# A helical minibinder against the 14 kDa phosphohistidine phosphatase

The surface that this binder covered on the 14 kDa phosphohistidine phosphatase was built around a helix rich in acidic residues, flanked by strands and by loops bearing aromatic rings and glycines. The binder, a 64-residue miniprotein, lay across it with its second and third helices. All structures and effects on binding described here were computed by a prediction model, and none was measured.

Target sequence: MCTQTRAAALMANIPEADIDPSGVFKYVLIRVHSREEGDDSEVDIVRGYGWAGYHADIYDKVSEELEKGGVLDCECLGGGRIKHDPEAKKIHVYGYSQGFGRANHAVATEKLKARFPGYEVTWANEGY

Starting binder sequence: QNHLTDEQIRALFERAKVVFKKYGSREMDRFFTEFVRKLESSRLKDKLYALYRQFVRDYVLPNQ

This is the structural model for those sequences.
Amino acid sequence: MCTQTRAAALMANIPEADIDPSGVFKYVLIRVHSREEGDDSEVDIVRGYGWAGYHADIYDKVSEELEKGGVLDCECLGGGRIKHDPEAKKIHVYGYSQGFGRANHAVATEKLKARFPGYEVTWANEGY
Amino acid sequence: QNHLTDEQIRALFERAKVVFKKYGSREMDRFFTEFVRKLESSRLKDKLYALYRQFVRDYVLPNQ
């Protein structure tokens, strides 16, 4: 008999990767964890969008939306950039955020591979 | 708001220290992030997040 917390149920419906369909844009890696007592649930998610001039723009919008229900907390684990070339089926993850530091691009890459099967997804720490 | 003076920034981090000492790093992070979300200037937000990273490394980690 298993009782899923409200936080865990919400996390199950959060896409682990959501990025713009094409272009070069900023991204952040966000850790979402439960605020509920006794619940150690967490998930890391990738978010990258061309409308963002700064990594903080992405983090603040996404974290505010996720935290509205009062049972989730967010932490920014760093950022970088993504080049999404849908015609070539290639994604490249690189760089860093001045405000948040460099994300673990290997983690972001694995989530992107799961989201975009058949793509060549690569990463590098260089660039910005 | 799209500007903070140096005194206002120092006061922000002094308040973050108080929250950290009383309630721990998660509550401090929540306090800081909620403050930053209300700001209008993306450039100011980025600067504050950069200063916050330094503050965590230089103050929070040694005082845990």

Each variant added one binder mutation to the best design so far and was compared with that design.

## The acidic helix and its neighboring loop

R37N shortened the binder's Arg37, in helix 2, which lay against target Asp60, Ser63 and Glu64, hydrogen-bonded to Ser63 and formed a salt bridge with Glu67. The predicted loss was large. The variant could not be placed reliably on the target, probably because asparagine has neither the reach nor the positive charge to engage this acidic stretch.

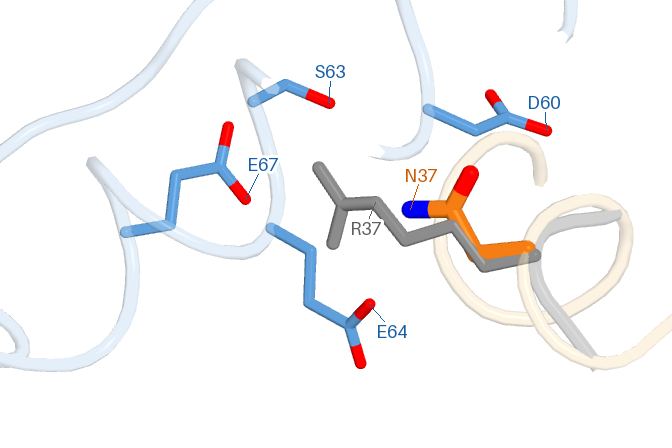
R37N overlaid on the earlier pose, with the old side chain gray, the new one orange, and target Asp60, Ser63, Glu64 and Glu67 blue. Each close-up shows one of several predicted models, with close polar atoms joined by dashes; only those that persist from model to model count as bonds in the text.

In binder helix 3, S42E replaced a serine that touched target Tyr54 and hydrogen-bonded to Asp57. This variant came out far behind in the prediction and had no dependable binding geometry. A larger side chain may have crowded the site, with repulsion from Asp57 adding to the cost.

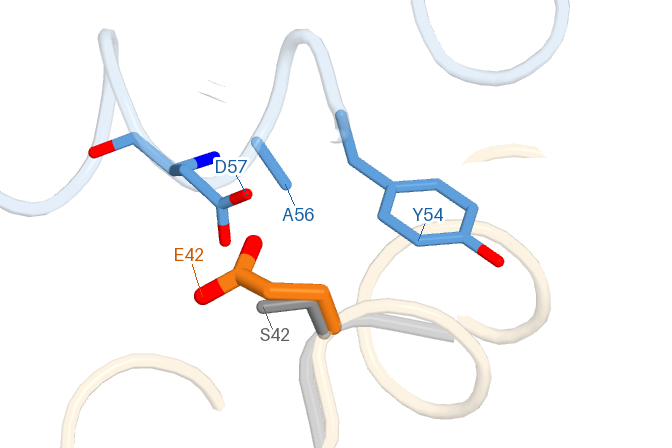
S42E overlaid on the earlier pose, near target Tyr54, Ala56 and Asp57.

## The strands facing helix 2

The binder's Arg30 paired with target Asp73 while sitting near the like charge of target Arg35. Making it aromatic, with R30Y, was strongly disfavored by the calculation. The modelled complex was uncertain, but losing the salt bridge presumably outweighed any relief from repulsion.

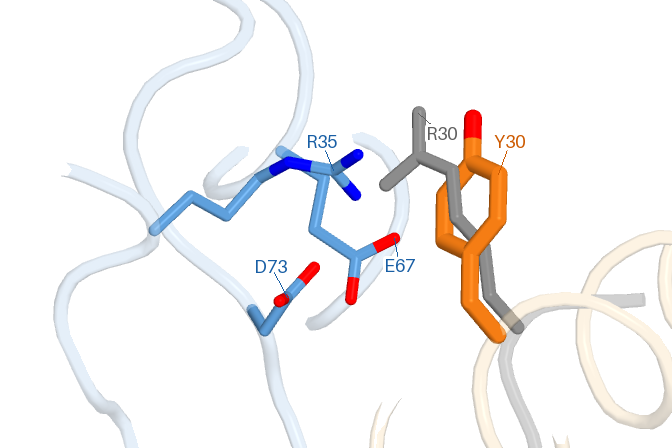
R30Y with target Arg35, Glu67 and Asp73.

R26V put a short, branched residue where the binder's Arg26 had rested on target His33. The variant was predicted to bind far worse, and no trustworthy arrangement emerged. Valine may have been too short to reach His33, and it also removed positive charge from a binder facing an acidic surface.

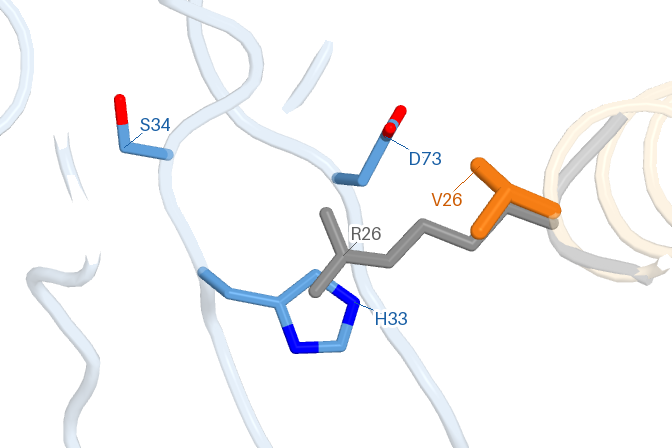
R26V overlaid on the earlier pose, beside target His33, Ser34 and Asp73.

## The loops facing helix 3

R53Y changed the binder's Arg53, which lay along target Phe100 and Gly101 and hydrogen-bonded to the Phe100 backbone. The result was far inferior by the score. Its contacts could not be assigned, though a rigid ring seems a poor substitute for a flexible donor reaching toward backbone.

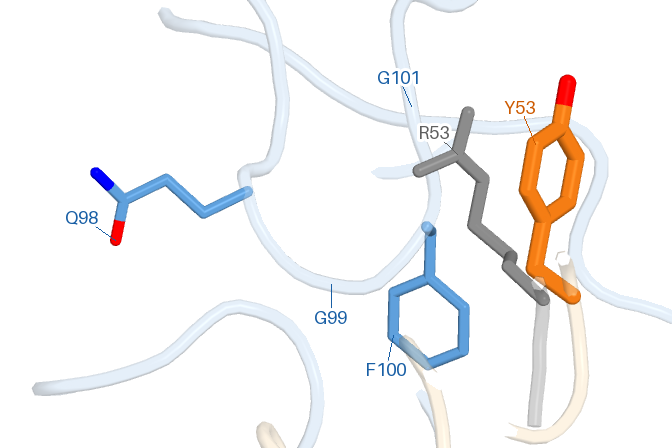
R53Y beside target Gln98, Gly99, Phe100 and Gly101.

The binder's Asp46 leaned on target Tyr54, and D46M made it longer and nonpolar. This brought a predicted loss and left the binder's position in doubt. Methionine often suits an aromatic neighbor, so the result suggested that this site preferred a polar group.

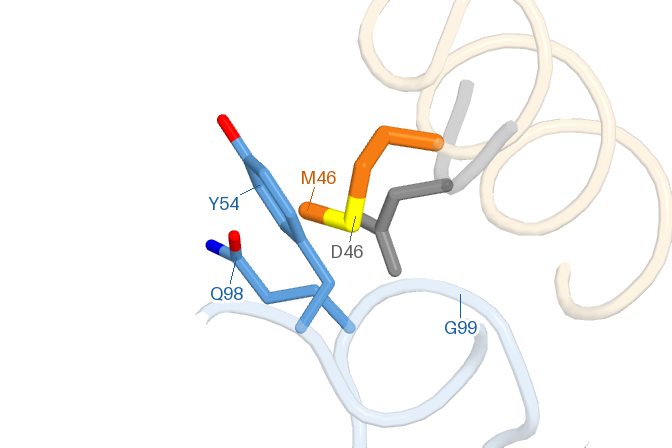
D46M with target Tyr54, Gln98 and Gly99.

R53Q substituted a neutral amide for the binder arginine on target Phe100 and Gly101. It came out behind, without a reliable model of the complex. Glutamine can donate hydrogen bonds, so taken with the tyrosine result, this pointed to a role for arginine's length or charge.

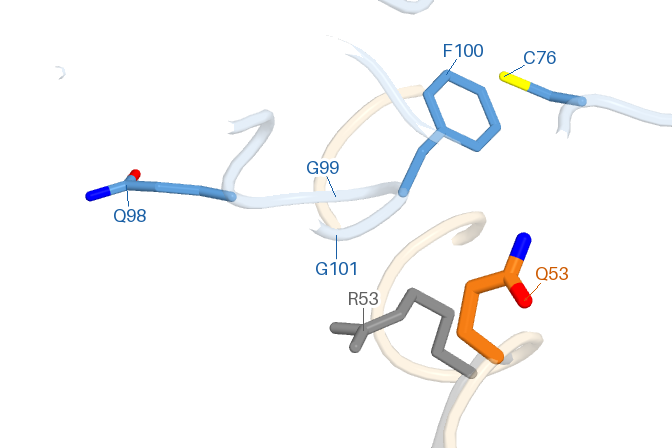
R53Q near target Cys76 and the loop from Gln98 to Gly101.

## Between the strands and the acidic helix

R26Q placed a polar, helix-friendly residue at the binder's contact with target His33. The calculation strongly disfavored it and gave no clear placement. Since glutamine and valine both fared badly, the loss of arginine's reach or charge was a likelier cause than valine's shape alone.

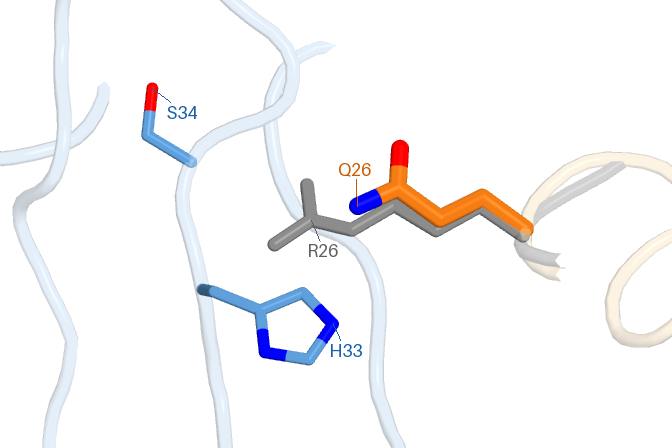
R26Q overlaid on the earlier pose, next to target His33 and Ser34.

R30Q neutralized the binder arginine near target Arg35 and Asp73 while keeping the position polar. A large predicted loss followed, with the docking unresolved. The starting design, still the best so far, apparently depended on a positive charge near Asp73.

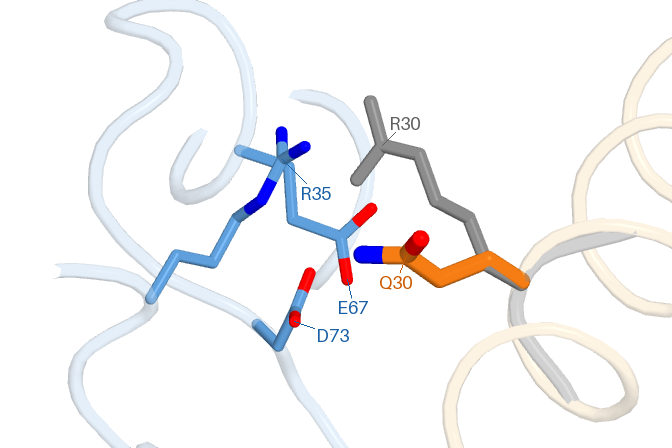
R30Q overlaid on the earlier pose, with target Arg35, Glu67 and Asp73.

T33K lengthened the binder's Thr33, in helix 2, which only grazed target Tyr59. The variant was predicted to bind far better and became the best design so far. Lys33 lay against Tyr59, formed salt bridges with target Glu67 and Asp73, and hydrogen-bonded to the backbone of Cys74, although binder Arg37 lost its packing against target Ser63. Lysine probably suited the site because its hydrocarbon stem could cover the ring while its charged tip reached the acids.

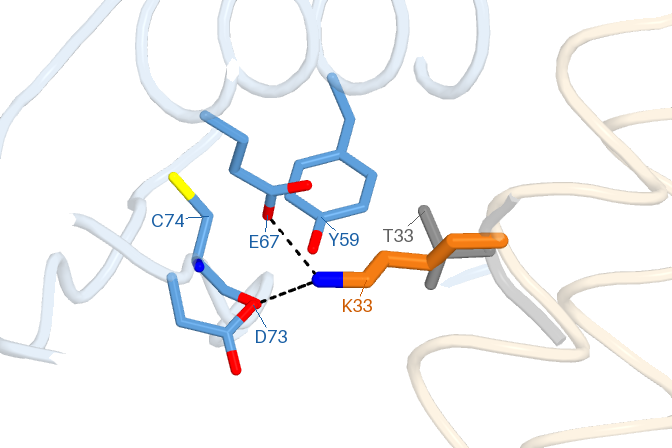
T33K among target Tyr59, Glu67, Asp73 and Cys74.

## Around target Tyr54, and the binder's N-terminal loop

With Lys33 in place, D46E added a methylene group to the binder aspartate touching target Tyr54. This gave a predicted gain and was carried forward. Glu46 fitted against target Tyr54, His55 and Gly99, hydrogen-bonding to Ser97 and to the backbones of His55, Ala56 and Gly99. The extra length likely delivered the carboxylate to backbone amides at the start of the target helix, a classic site for an anion. Aspartate would fall short, and methionine has no such acceptor.

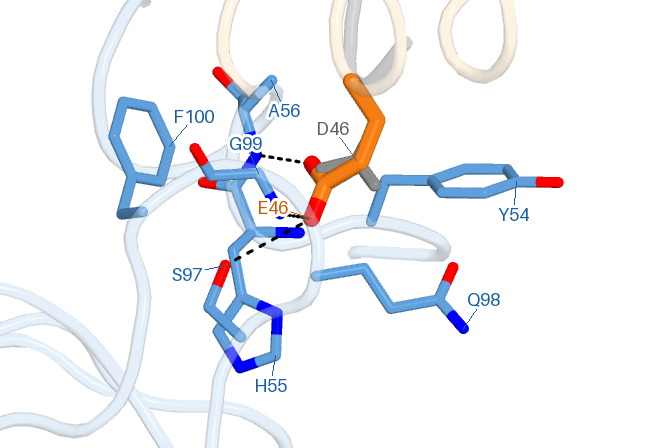
D46E with target Tyr54, His55, Ala56, Ser97 and Gly99.

L4M altered Leu4, in a binder loop with no lasting contact with the target. The prediction was essentially unchanged, and leucine was retained. Methionine made no steady contact either, as might be expected for a conservative swap away from the interface.

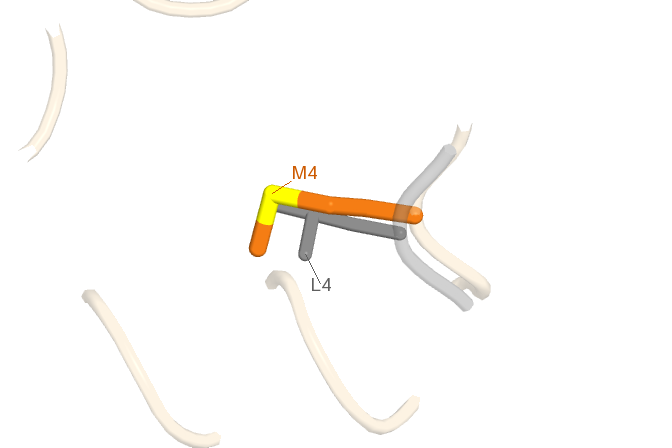
L4M, with no target residue close enough to be drawn.

S42G removed the binder side chain that touched target Tyr54 and hydrogen-bonded to Asp57. The variant came out ahead and became the best design so far. Gly42 merely brushed target Tyr54, Ala56 and Asp57, but binder Lys45 now packed against target Asp60, and binder Glu46 gained a hydrogen bond to target His55. The binder's Tyr49 lost its contacts with Asp60. Removing bulk may have let helix 3 settle more favorably, despite glycine's usual cost to helix stability.

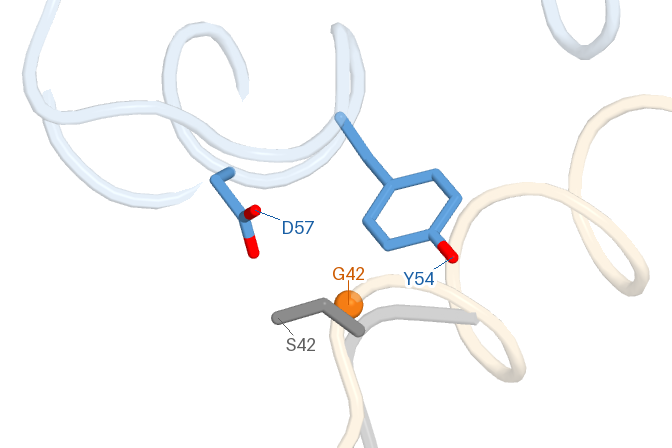
S42G beside target Tyr54 and Asp57.

## Around target Tyr59

K33T restored threonine in place of the binder lysine, which in this design contacted target Tyr59, Glu67 and the Cys74 backbone. The variant was far inferior by the score, so lysine stayed. Thr33 scarcely reached Tyr59, while binder Arg37 regained its packing with target Ser63 and binder Tyr49 its contacts with target Asp60. These evidently could not replace the lysine's interactions, even with Glu46 and Gly42 present.

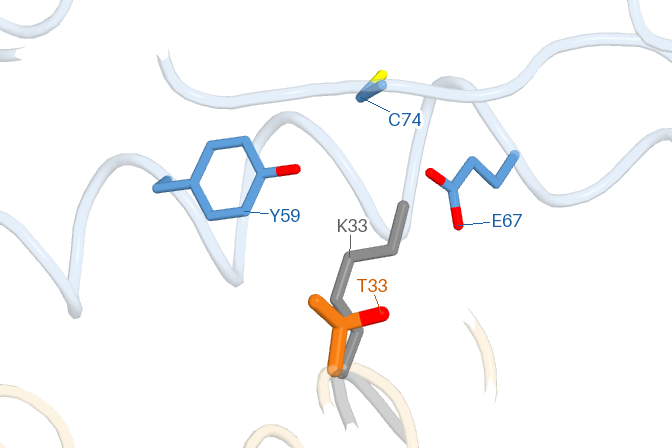
K33T with target Tyr59, Glu67 and Cys74.

The binder's Tyr49 spanned target Ala56, Tyr59, Gly99 and Phe100, and Y49I exchanged its ring for a branched aliphatic group. Binding was predicted to be much worse. Ile49 kept only the contacts with Gly99 and Phe100. Binder Arg43, Lys45 and Glu46 also lost interactions, which gains at Arg26 and Lys33 did not offset. The ring probably bridged the target's helix and loop over a distance that isoleucine could not cover.

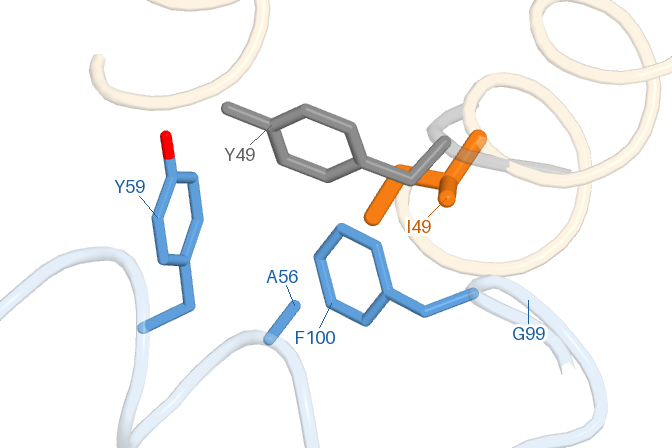
Y49I among target Ala56, Tyr59, Gly99 and Phe100.

## The edges near target Arg35 and Asp57

E27Y replaced Glu27, a residue of binder helix 2 with no persistent target partner. The variant came out about level and was not kept. Tyr27 found no stable partner either, and small shifts in the contacts of binder Lys45, Tyr49 and Ala50 seemed to have little net effect.

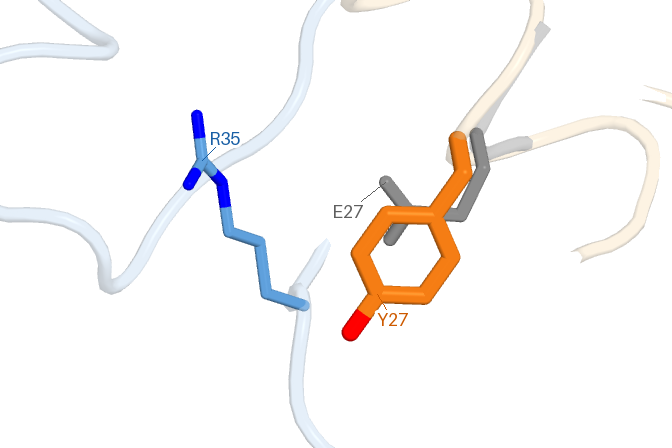
E27Y near target Arg35.

G42H introduced a ring where the binder's glycine lightly touched target Tyr54, Ala56 and Asp57. The predicted loss was large. His42 packed against Tyr54 and Asp57 and hydrogen-bonded to the latter, and binder Tyr49 recovered its contacts with target Asp60. However, binder Lys45 lost its packing on Asp60, and binder Glu46 lost packing and a hydrogen bond at target His55. Together with serine and glutamate, histidine suggested that bulk here cost neighboring residues more than it gained locally.

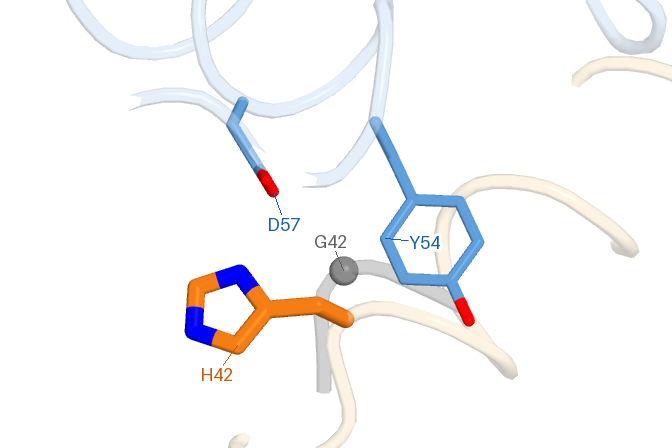
G42H beside target Tyr54 and Asp57.

R30Q was then made in the design carrying Lys33, Gly42 and Glu46, where binder Arg30 lay against target Arg35 and paired with Asp73. The prediction hardly moved, and arginine was retained. Gln30 only skimmed target Arg35, Glu67 and Asp73, while binder Lys33 picked up a salt bridge to Asp73 and binder Asp29 came near that same acid. Lys33 may have covered for the arginine whose removal had been so costly earlier, although the changes in helix 3 could also have contributed.

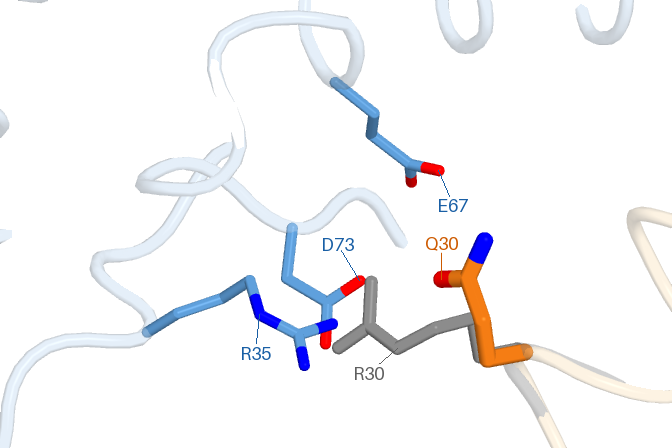
R30Q with target Arg35, Glu67 and Asp73.

## The whole interface

The best design overall combined T33K, D46E and S42G. It was predicted to bind far better than the starting design, and its interface was modelled with confidence.

Final binder sequence: QNHLTDEQIRALFERAKVVFKKYGSREMDRFFKEFVRKLESGRLKEKLYALYRQFVRDYVLPNQ

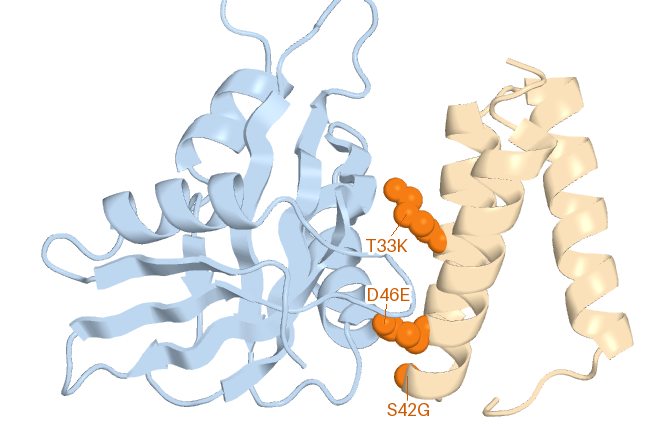
The final complex, with the target pale blue, the binder pale orange and the side chains that differ from the start as orange spheres.

On binder helix 2, the predictions favored long, positive side chains: Lys33 reaching past target Tyr59 to Glu67, and Arg37 lying along the acidic helix. Binder Arg30 mattered greatly in the starting design but was replaceable by glutamine later. Arginine was also preferred at position 26, though this was tested only in the starting design and it made no steady contact in the final one.

On binder helix 3, the predictions favored glutamate at 46 to reach the target's backbone amides, tyrosine at 49 to span helix and loop, arginine at 53 for the backbone of target Phe100, and glycine at 42 to leave room. Binder Arg43 and Lys45 contacted target Tyr54 and Asp60, respectively, but were never varied. By the calculation, the changes to avoid were bulk at 42, a short or nonpolar residue at 46, a smaller aliphatic residue at 49, and neutral replacements at 33, 37 and 53.